A nanobody against the ribosomal processing protease Prp

Prp is a cysteine protease of the Bacillota that trims a protein of the large ribosomal subunit. The site considered here comprised one face of a helix, the strands beside it and nearby loops.

Target sequence: MIKIKIVRNSEQSMVEFSVTGHANTGPHGQDIVCAGISALTQTAVLGLDRHLGTKIHLDIASGNLKMCLLDNPDPLTDAVLETMLIGLTEIAKINPQSVRISEHRR

Starting nanobody: EVQLVESGGGVVQPGGSLRLSCAASGFALSTAFNYWYRQAAGIERELIASILISGTTYYVDSVKGRFTISRDNSENTMYLQMNSLRAEDTGLYYCAAVRPDGGKPNGFSAYWGQGTLVTVSS

In silico complex, binder last:
Amino acid sequence: MIKIKIVRNSEQSMVEFSVTGHANTGPHGQDIVCAGISALTQTAVLGLDRHLGTKIHLDIASGNLKMCLLDNPDPLTDAVLETMLIGLTEIAKINPQSVRISEHRR
Amino acid sequence: EVQLVESGGGVVQPGGSLRLSCAASGFALSTAFNYWYRQAAGIERELIASILISGTTYYVDSVKGRFTISRDNSENTMYLQMNSLRAEDTGLYYCAAVRPDGGKPNGFSAYWGQGTLVTVSS
Repeated sequence: MIKIKIVRNSEQSMVEFSVTGHANTGPHGQDIVCAGISALTQTAVLGLDRHLGTKIHLDIASGNLKMCLLDNPDPLTDAVLETMLIGLTEIAKINPQSVRISEHRR
Repeated sequence: EVQLVESGGGVVQPGGSLRLSCAASGFALSTAFNYWYRQAAGIERELIASILISGTTYYVDSVKGRFTISRDNSENTMYLQMNSLRAEDTGLYYCAAVRPDGGKPNGFSAYWGQGTLVTVSS
């Protein structure tokens, strides 16, 4: 089970996300699910850094990724992160036994 | 294959300076998010400085203005220049690199150095 946690501030902007766990669905479909999640998270993080110059912290503990904004969110960071979430949500809908998304407020 | 090796730690008096180095092999530092962490005795490891793929830097408040992170792509080495050192800066200093990795569900892999000890005492 891959678990994706989204953290929003009081203004409903995403300020953090994490990706934990691994797919336990066996050989079929596992590589596709991981590849999709990986592409979406990489693209969002690289877009924040390379395109927007956003100050971010990527924290890896025990193979679990957490991305935190170190600056206040703005419409551009919202666009990148919400687009990532749209893609992750579609993957989770198709693969409910392999991927779960939860949202939390700060 | 991927290795990070810290050096430059030592004993220094309060107000002194040290320059830490983190030499990378097996990948280019310019393609990774690079971090310095420190760990004091009995305390969890803490982020102190970062330099991102874009070159964007970040410092925690406790070191801002005293520490400078930099990266020399020709030597594939990251540095931490530490000035105006204080007793509370004592600890084990680690470099880390976080690289894109399509084989991971989270999209990234982390690599750590072994740490280099900094002791600030009179």

Residues are numbered sequentially along each chain, not by an antibody scheme. All structures and outcomes were computed, and nothing was measured.

In the starting model, the nanobody's CDR3 lay between helix and strands, CDR1 reached target Val45 and Leu58, and CDR2 gathered around target Asp49. Each mutant was made from the running best, initially this nanobody, and compared with it.

The first mutant was Tyr35Thr/Leu52Trp. Tyr35 had rested on target Leu58 and hydrogen-bonded to its backbone, while Leu52 touched target Asp49. The pair was predicted to be severely damaging, and no reliable binding pose emerged to show which mutation was responsible.

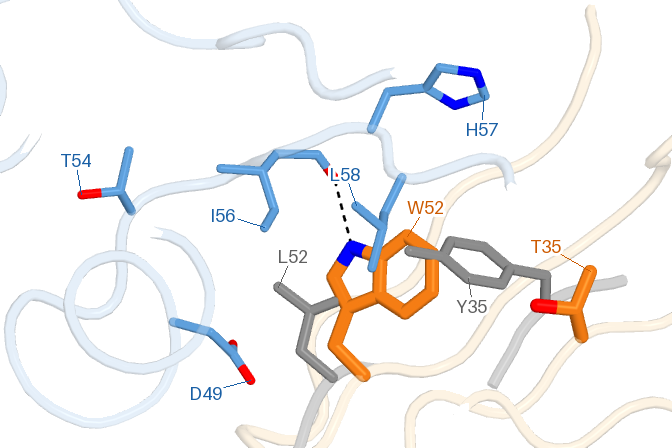
Tyr35Thr/Leu52Trp near target Asp49 and Leu58, with old side chains gray, new ones orange and target residues blue. These views use one predicted model apiece and draw its polar contacts as dashes; the text counts only contacts that most of the models share.

Ser54Thr/Ala110Met changed a serine whose backbone and side chain both hydrogen-bonded to target Asp49, and an alanine against target Ile60. It was computed to be unfavorable. Met110 added target Asp59, but Thr54 made no lasting contact and binder Val98 left target Ile60; either loss may have mattered.

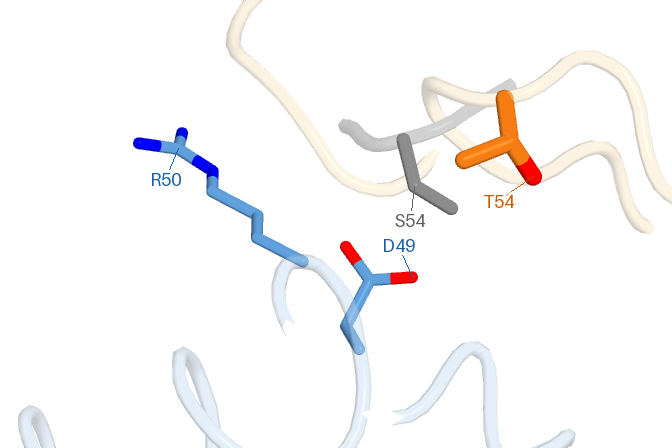
Ser54Thr beside target Asp49 and Arg50.

Ser54Lys replaced that same partner of target Asp49 on its own, and was predicted to be damaging. Lysine kept the backbone bond but formed no salt bridge, so it probably gave up serine's side-chain bond for too little in return.

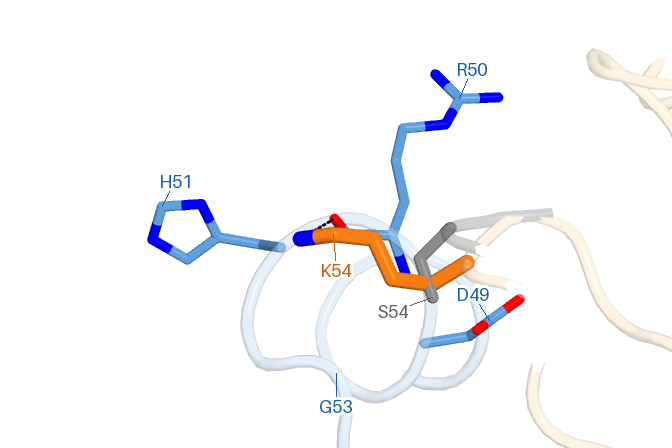
Ser54Lys with target Asp49, Arg50 and His51.

Gly107Tyr added a ring where the binder backbone bonded to target Gln42. This was computed to be strongly unfavorable, with no dependable pose. A backbone so close to the helix likely left no room for tyrosine.

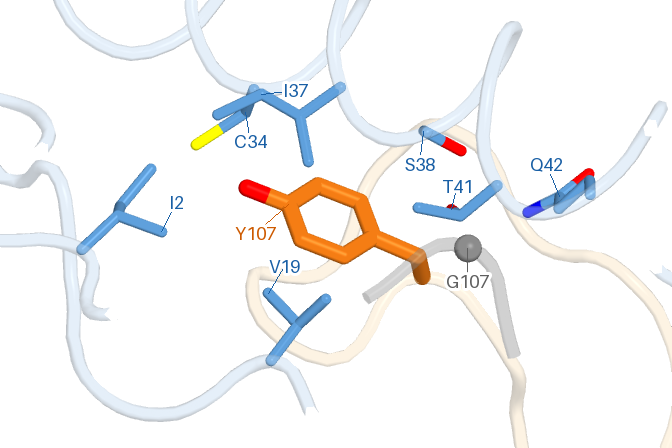
Gly107Tyr near target Ser38, Thr41 and Gln42.

In Lys104Leu/Phe108Leu, the lysine had made a backbone bond to target Ser38, and the phenylalanine had sat among target Gln42, Val45, Leu58, Ile60 and Leu65. The combination was predicted to be damaging. Leu104 kept the bond, whereas Leu108 reached only the two target leucines, suggesting an underfilled hydrophobic patch.

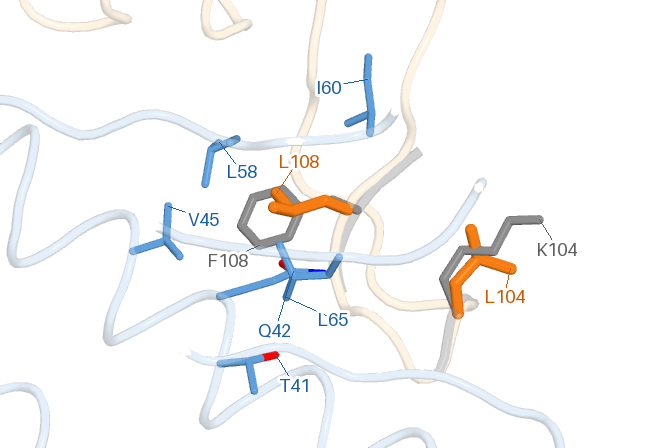
Lys104Leu/Phe108Leu with target Gln42, Val45, Leu58 and Leu65.

Tyr35Ser/Tyr58Glu removed two binder rings, which had touched target Leu58 and Leu70 respectively. The change was predicted to be tolerated, though it was not carried forward. Ser35 lost steady contact, while Glu58 still reached target Leu70. Tyr35 thus seemed dispensable here, casting some suspicion on Trp52 in the first mutant.

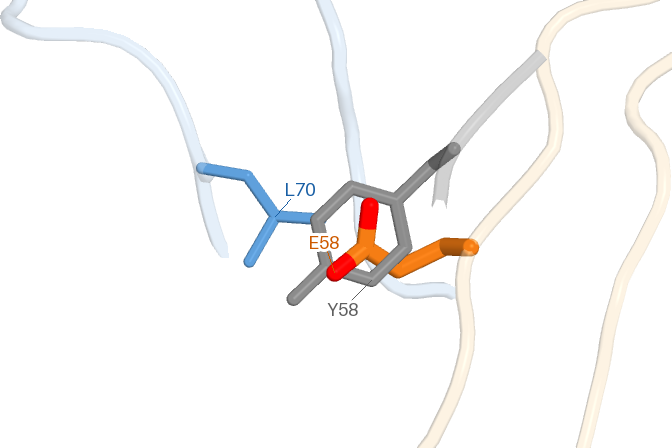
Tyr58Glu beside target Leu70.

Next came Ile53Phe/Thr57Asp. Ile53 had leaned on target Arg50 and made a backbone bond to target Asp49; Thr57 had no consistent partner. The mutant was computed to be unfavorable. Phe53 kept both contacts and added target Leu46, and Asp57 stayed free, so the contacts did not explain the decline.

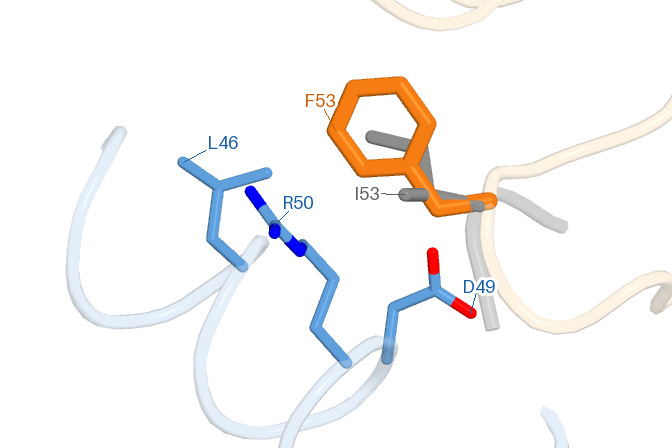
Ile53Phe with target Leu46, Asp49 and Arg50.

Ser54Thr/Asn106Leu revisited the serine on target Asp49 and replaced an asparagine that touched target Val19 and Leu65 and hydrogen-bonded to target Thr41 and Gly63. It was predicted to be severely damaging and gave no trustworthy pose. The earlier Thr54 mutant had suffered less, hinting that Leu106 contributed, but neither mutation was isolated.

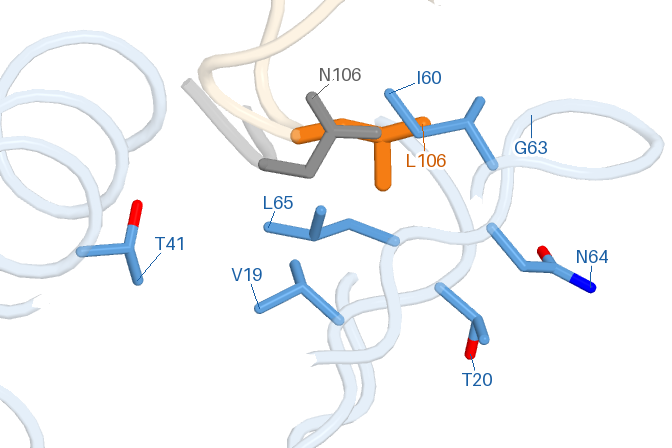
Asn106Leu among target Val19, Thr41, Gly63 and Leu65.

Phe33Tyr/Asn106Gly removed that asparagine's side chain and added a hydroxyl to a ring lying on target Val45, Leu46, Asp49 and Leu58. The result was computed to be neutral, and the running best stood. Tyr33 kept its neighbors and hydrogen-bonded to target Asp49, while Gly106 retained only the backbone bond to target Thr41. Gain and loss may have cancelled, or both may have been small.

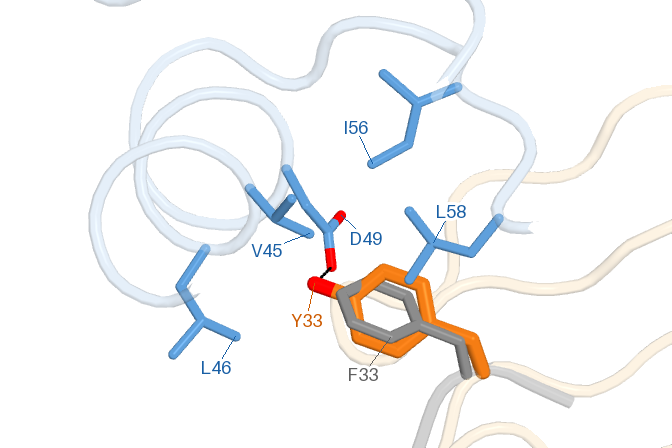
Phe33Tyr against target Val45, Leu46, Asp49 and Leu58.

Phe33Ile exchanged the same ring for a branched side chain and was predicted to be damaging. Isoleucine merely grazed target Val45, Asp49 and Leu58, apparently too short to span helix and strand.

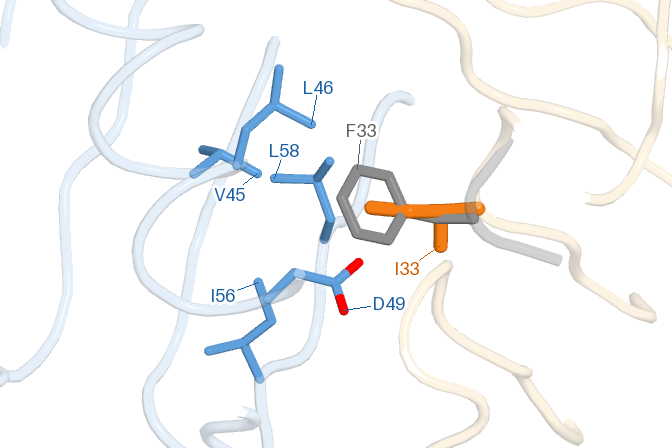
Phe33Ile near target Val45, Asp49 and Leu58.

Phe33Arg offered that patch a positive charge instead. It was computed to be strongly unfavorable, and no convincing complex resulted. Burying a charge among the target's valine and leucines probably cost more than its Asp49 could repay.

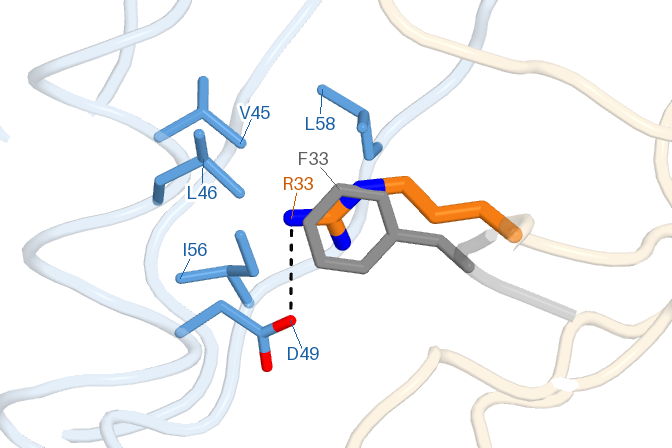
Phe33Arg with target Val45, Leu46, Asp49 and Leu58.

Thr31Asp/Gly102Phe altered a threonine without regular contacts and a glycine that just brushed target Ser38 and Gln42. Predicted to be advantageous, this mutant became the running best. Phe102 lay against target Ala39 and Gln42, and binder Tyr37 and Tyr58 gained target His57 and Lys55, respectively. Asp31 found no partner, so covering more of the helix was the likelier cause, though unproven.

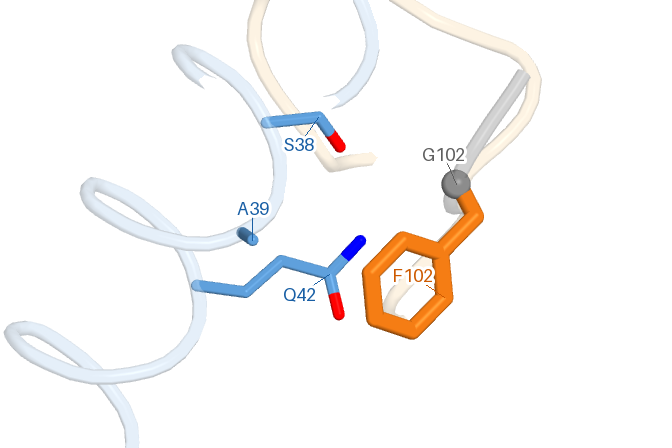
Gly102Phe over target Ser38, Ala39 and Gln42.

On that background, Ser54Trp/Lys104Ala replaced the serine bonded to target Asp49 and the lysine whose backbone held target Ser38. The pair was computed to be favorable and was carried forward. Both backbone bonds survived, and Trp54 spread across target Leu46, Asp49 and Arg50. Binder Tyr35 and Leu52 gained target Ile56, although binder Asp101 and Phe102 let go of target Gln42. The broad indole plausibly more than repaid serine's lost hydrogen bond.

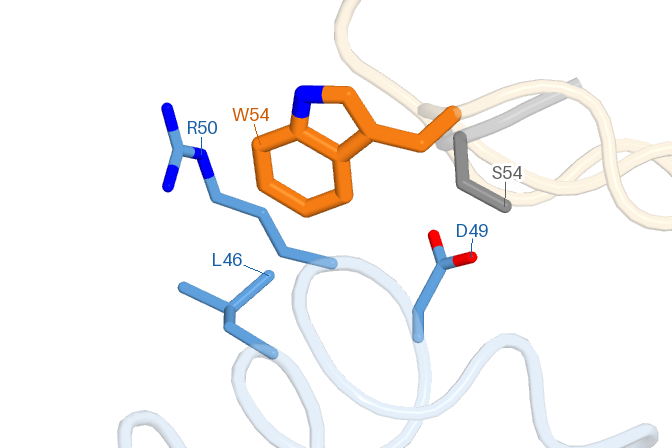
Ser54Trp against target Leu46, Asp49 and Arg50.

Trp54Ser/Thr56Val took that indole off the helix and changed a threonine touching target Gly53 and Lys55. This was predicted to be damaging. Val56 kept the same neighbors, while Ser54 recovered its side-chain bond but lost target Leu46 and Arg50. That supported a role for tryptophan, without excluding a cost from valine.

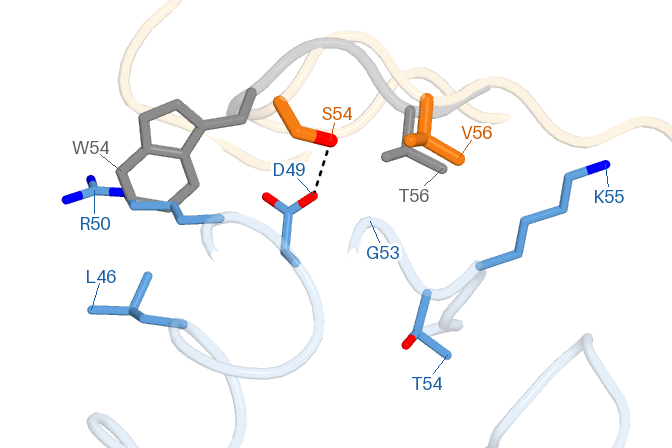
Trp54Ser/Thr56Val with target Leu46, Asp49, Arg50, Gly53 and Lys55.

Ile53Val/Ala110Val shortened a residue whose backbone bonded to target Asp49 and enlarged one touching target Ile60. The outcome was computed to be strongly unfavorable. The nanobody could not be placed reliably, leaving so large an effect from such modest mutations unexplained.

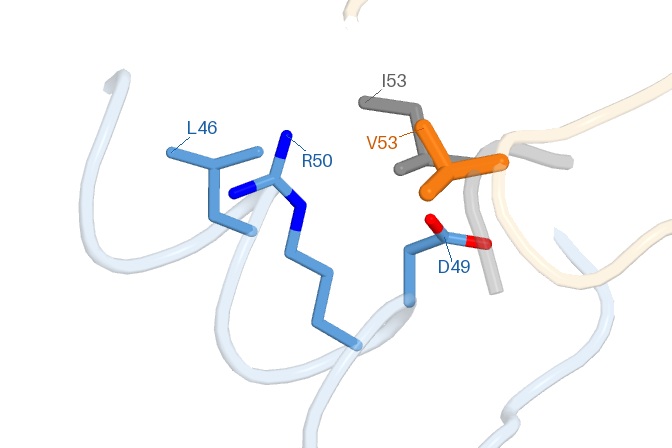
Ile53Val near target Leu46, Asp49 and Arg50.

Val98Ile/Phe108Tyr enlarged two residues that shared target Leu58, with Phe108 also meeting target Gln42, Val45 and Leu65. Together they were predicted to be severely damaging, and no credible pose remained. This cluster may have lacked room for more bulk, or a partner for a buried hydroxyl.

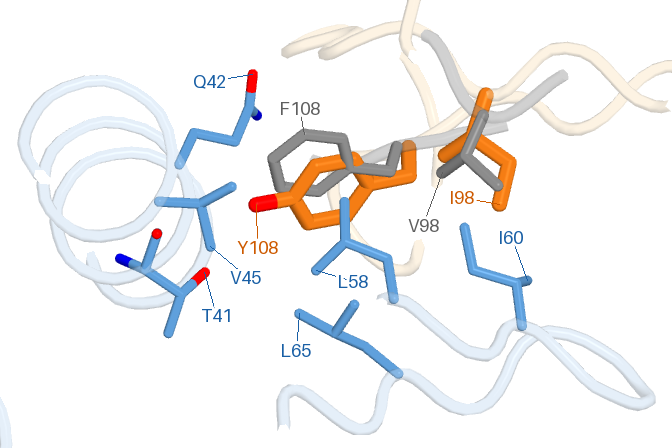
Val98Ile/Phe108Tyr among target Val45, Leu58, Ile60 and Leu65.

In Tyr35Trp/Gly107Asp, the tyrosine had bonded to the backbone of target Ile56 and Leu58, and the glycine to target Ser38 and Gln42. The mutant was computed to be highly unfavorable and could not be positioned with confidence. Crowding at binder position 107 would fit the earlier Gly107Tyr result, though Trp35 could also have contributed.

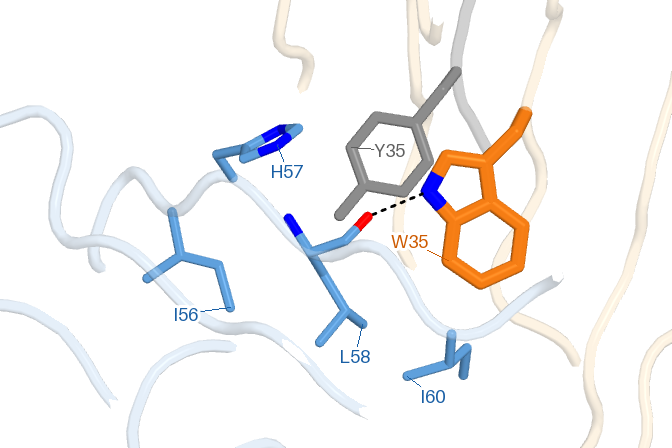
Tyr35Trp beside target Ile56, His57 and Leu58.

Leu52Met/Tyr58Asp changed a leucine on target Asp49 and Ile56 and a tyrosine on target Lys55 and Leu70. It was predicted to be damaging. Met52 added target Lys55, and Asp58 formed a salt bridge to that lysine but lost target Leu70. Binder Tyr35 and Thr56 also lost some packing, which a probably exposed ion pair may not have offset.

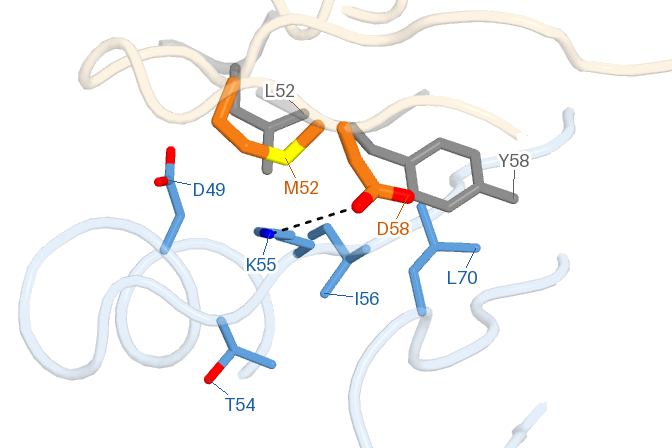
Leu52Met/Tyr58Asp with target Asp49, Lys55, Ile56 and Leu70.

Asn106Phe replaced the asparagine that bonded to target Thr41 and Gly63 and touched target Leu65. It was computed to be favorable and became the running best. The bond to target Gly63 went and that to Thr41 stayed, while the ring settled among target Ile2, Val19, Thr20, Ile37 and Leu65. It probably filled a largely nonpolar pocket; given the Leu106 mutant, shape may have mattered as well as hydrophobicity.

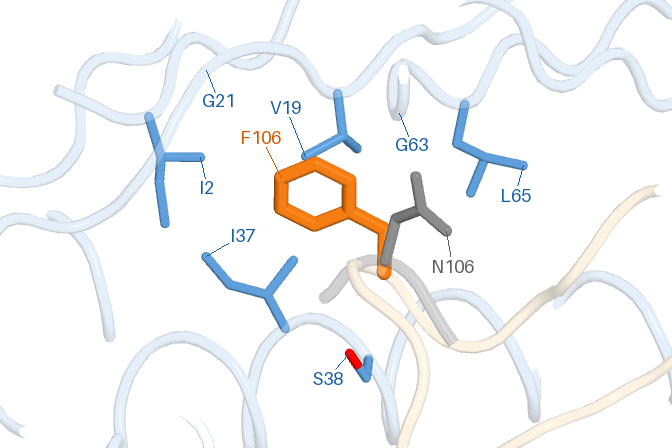
Asn106Phe among target Ile2, Val19, Ile37 and Leu65.

The overall best design therefore carried Thr31Asp/Ser54Trp/Gly102Phe/Lys104Ala/Asn106Phe. It was computed to be far more favorable than the start, with a confidently modelled interface.

Final nanobody: EVQLVESGGGVVQPGGSLRLSCAASGFALSDAFNYWYRQAAGIERELIASILIWGTTYYVDSVKGRFTISRDNSENTMYLQMNSLRAEDTGLYYCAAVRPDFGAPFGFSAYWGQGTLVTVSS

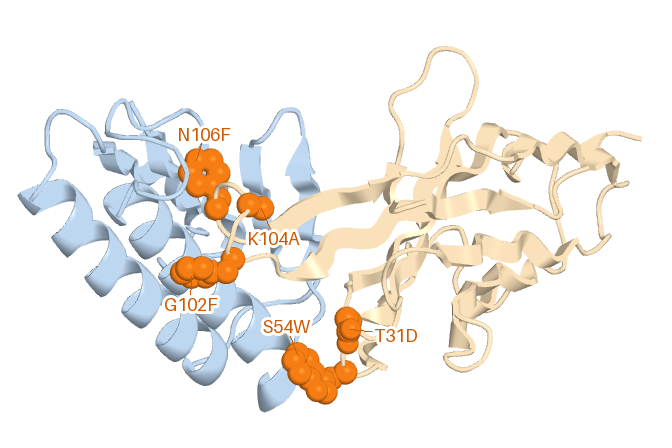
The final complex, with the target pale blue, the binder pale orange and the mutated side chains as orange spheres.

Against this target, the predictions favored aromatic side chains on nonpolar surfaces, supported by backbone hydrogen bonds to the helix. Binder Phe33 and Phe108 bridged target Val45 and Leu58, and Phe106, the only gain shown by a single mutation, occupied the pocket by target Val19. Binder Trp54 and Phe102 extended coverage along the helix, although each arrived with a companion mutation. In paired changes, binder position 33 accepted tyrosine, 35 serine and 104 alanine.

The predictions also favored keeping glycine at binder position 107 and avoiding isoleucine or arginine at 33 and lysine at 54. Less certainly, because the evidence came from pairs, they favored retaining binder Leu52, Ile53, Val98, Phe108 and Ala110. Mutants that gave up packing while a new side chain formed a hydrogen bond or salt bridge brought no predicted benefit.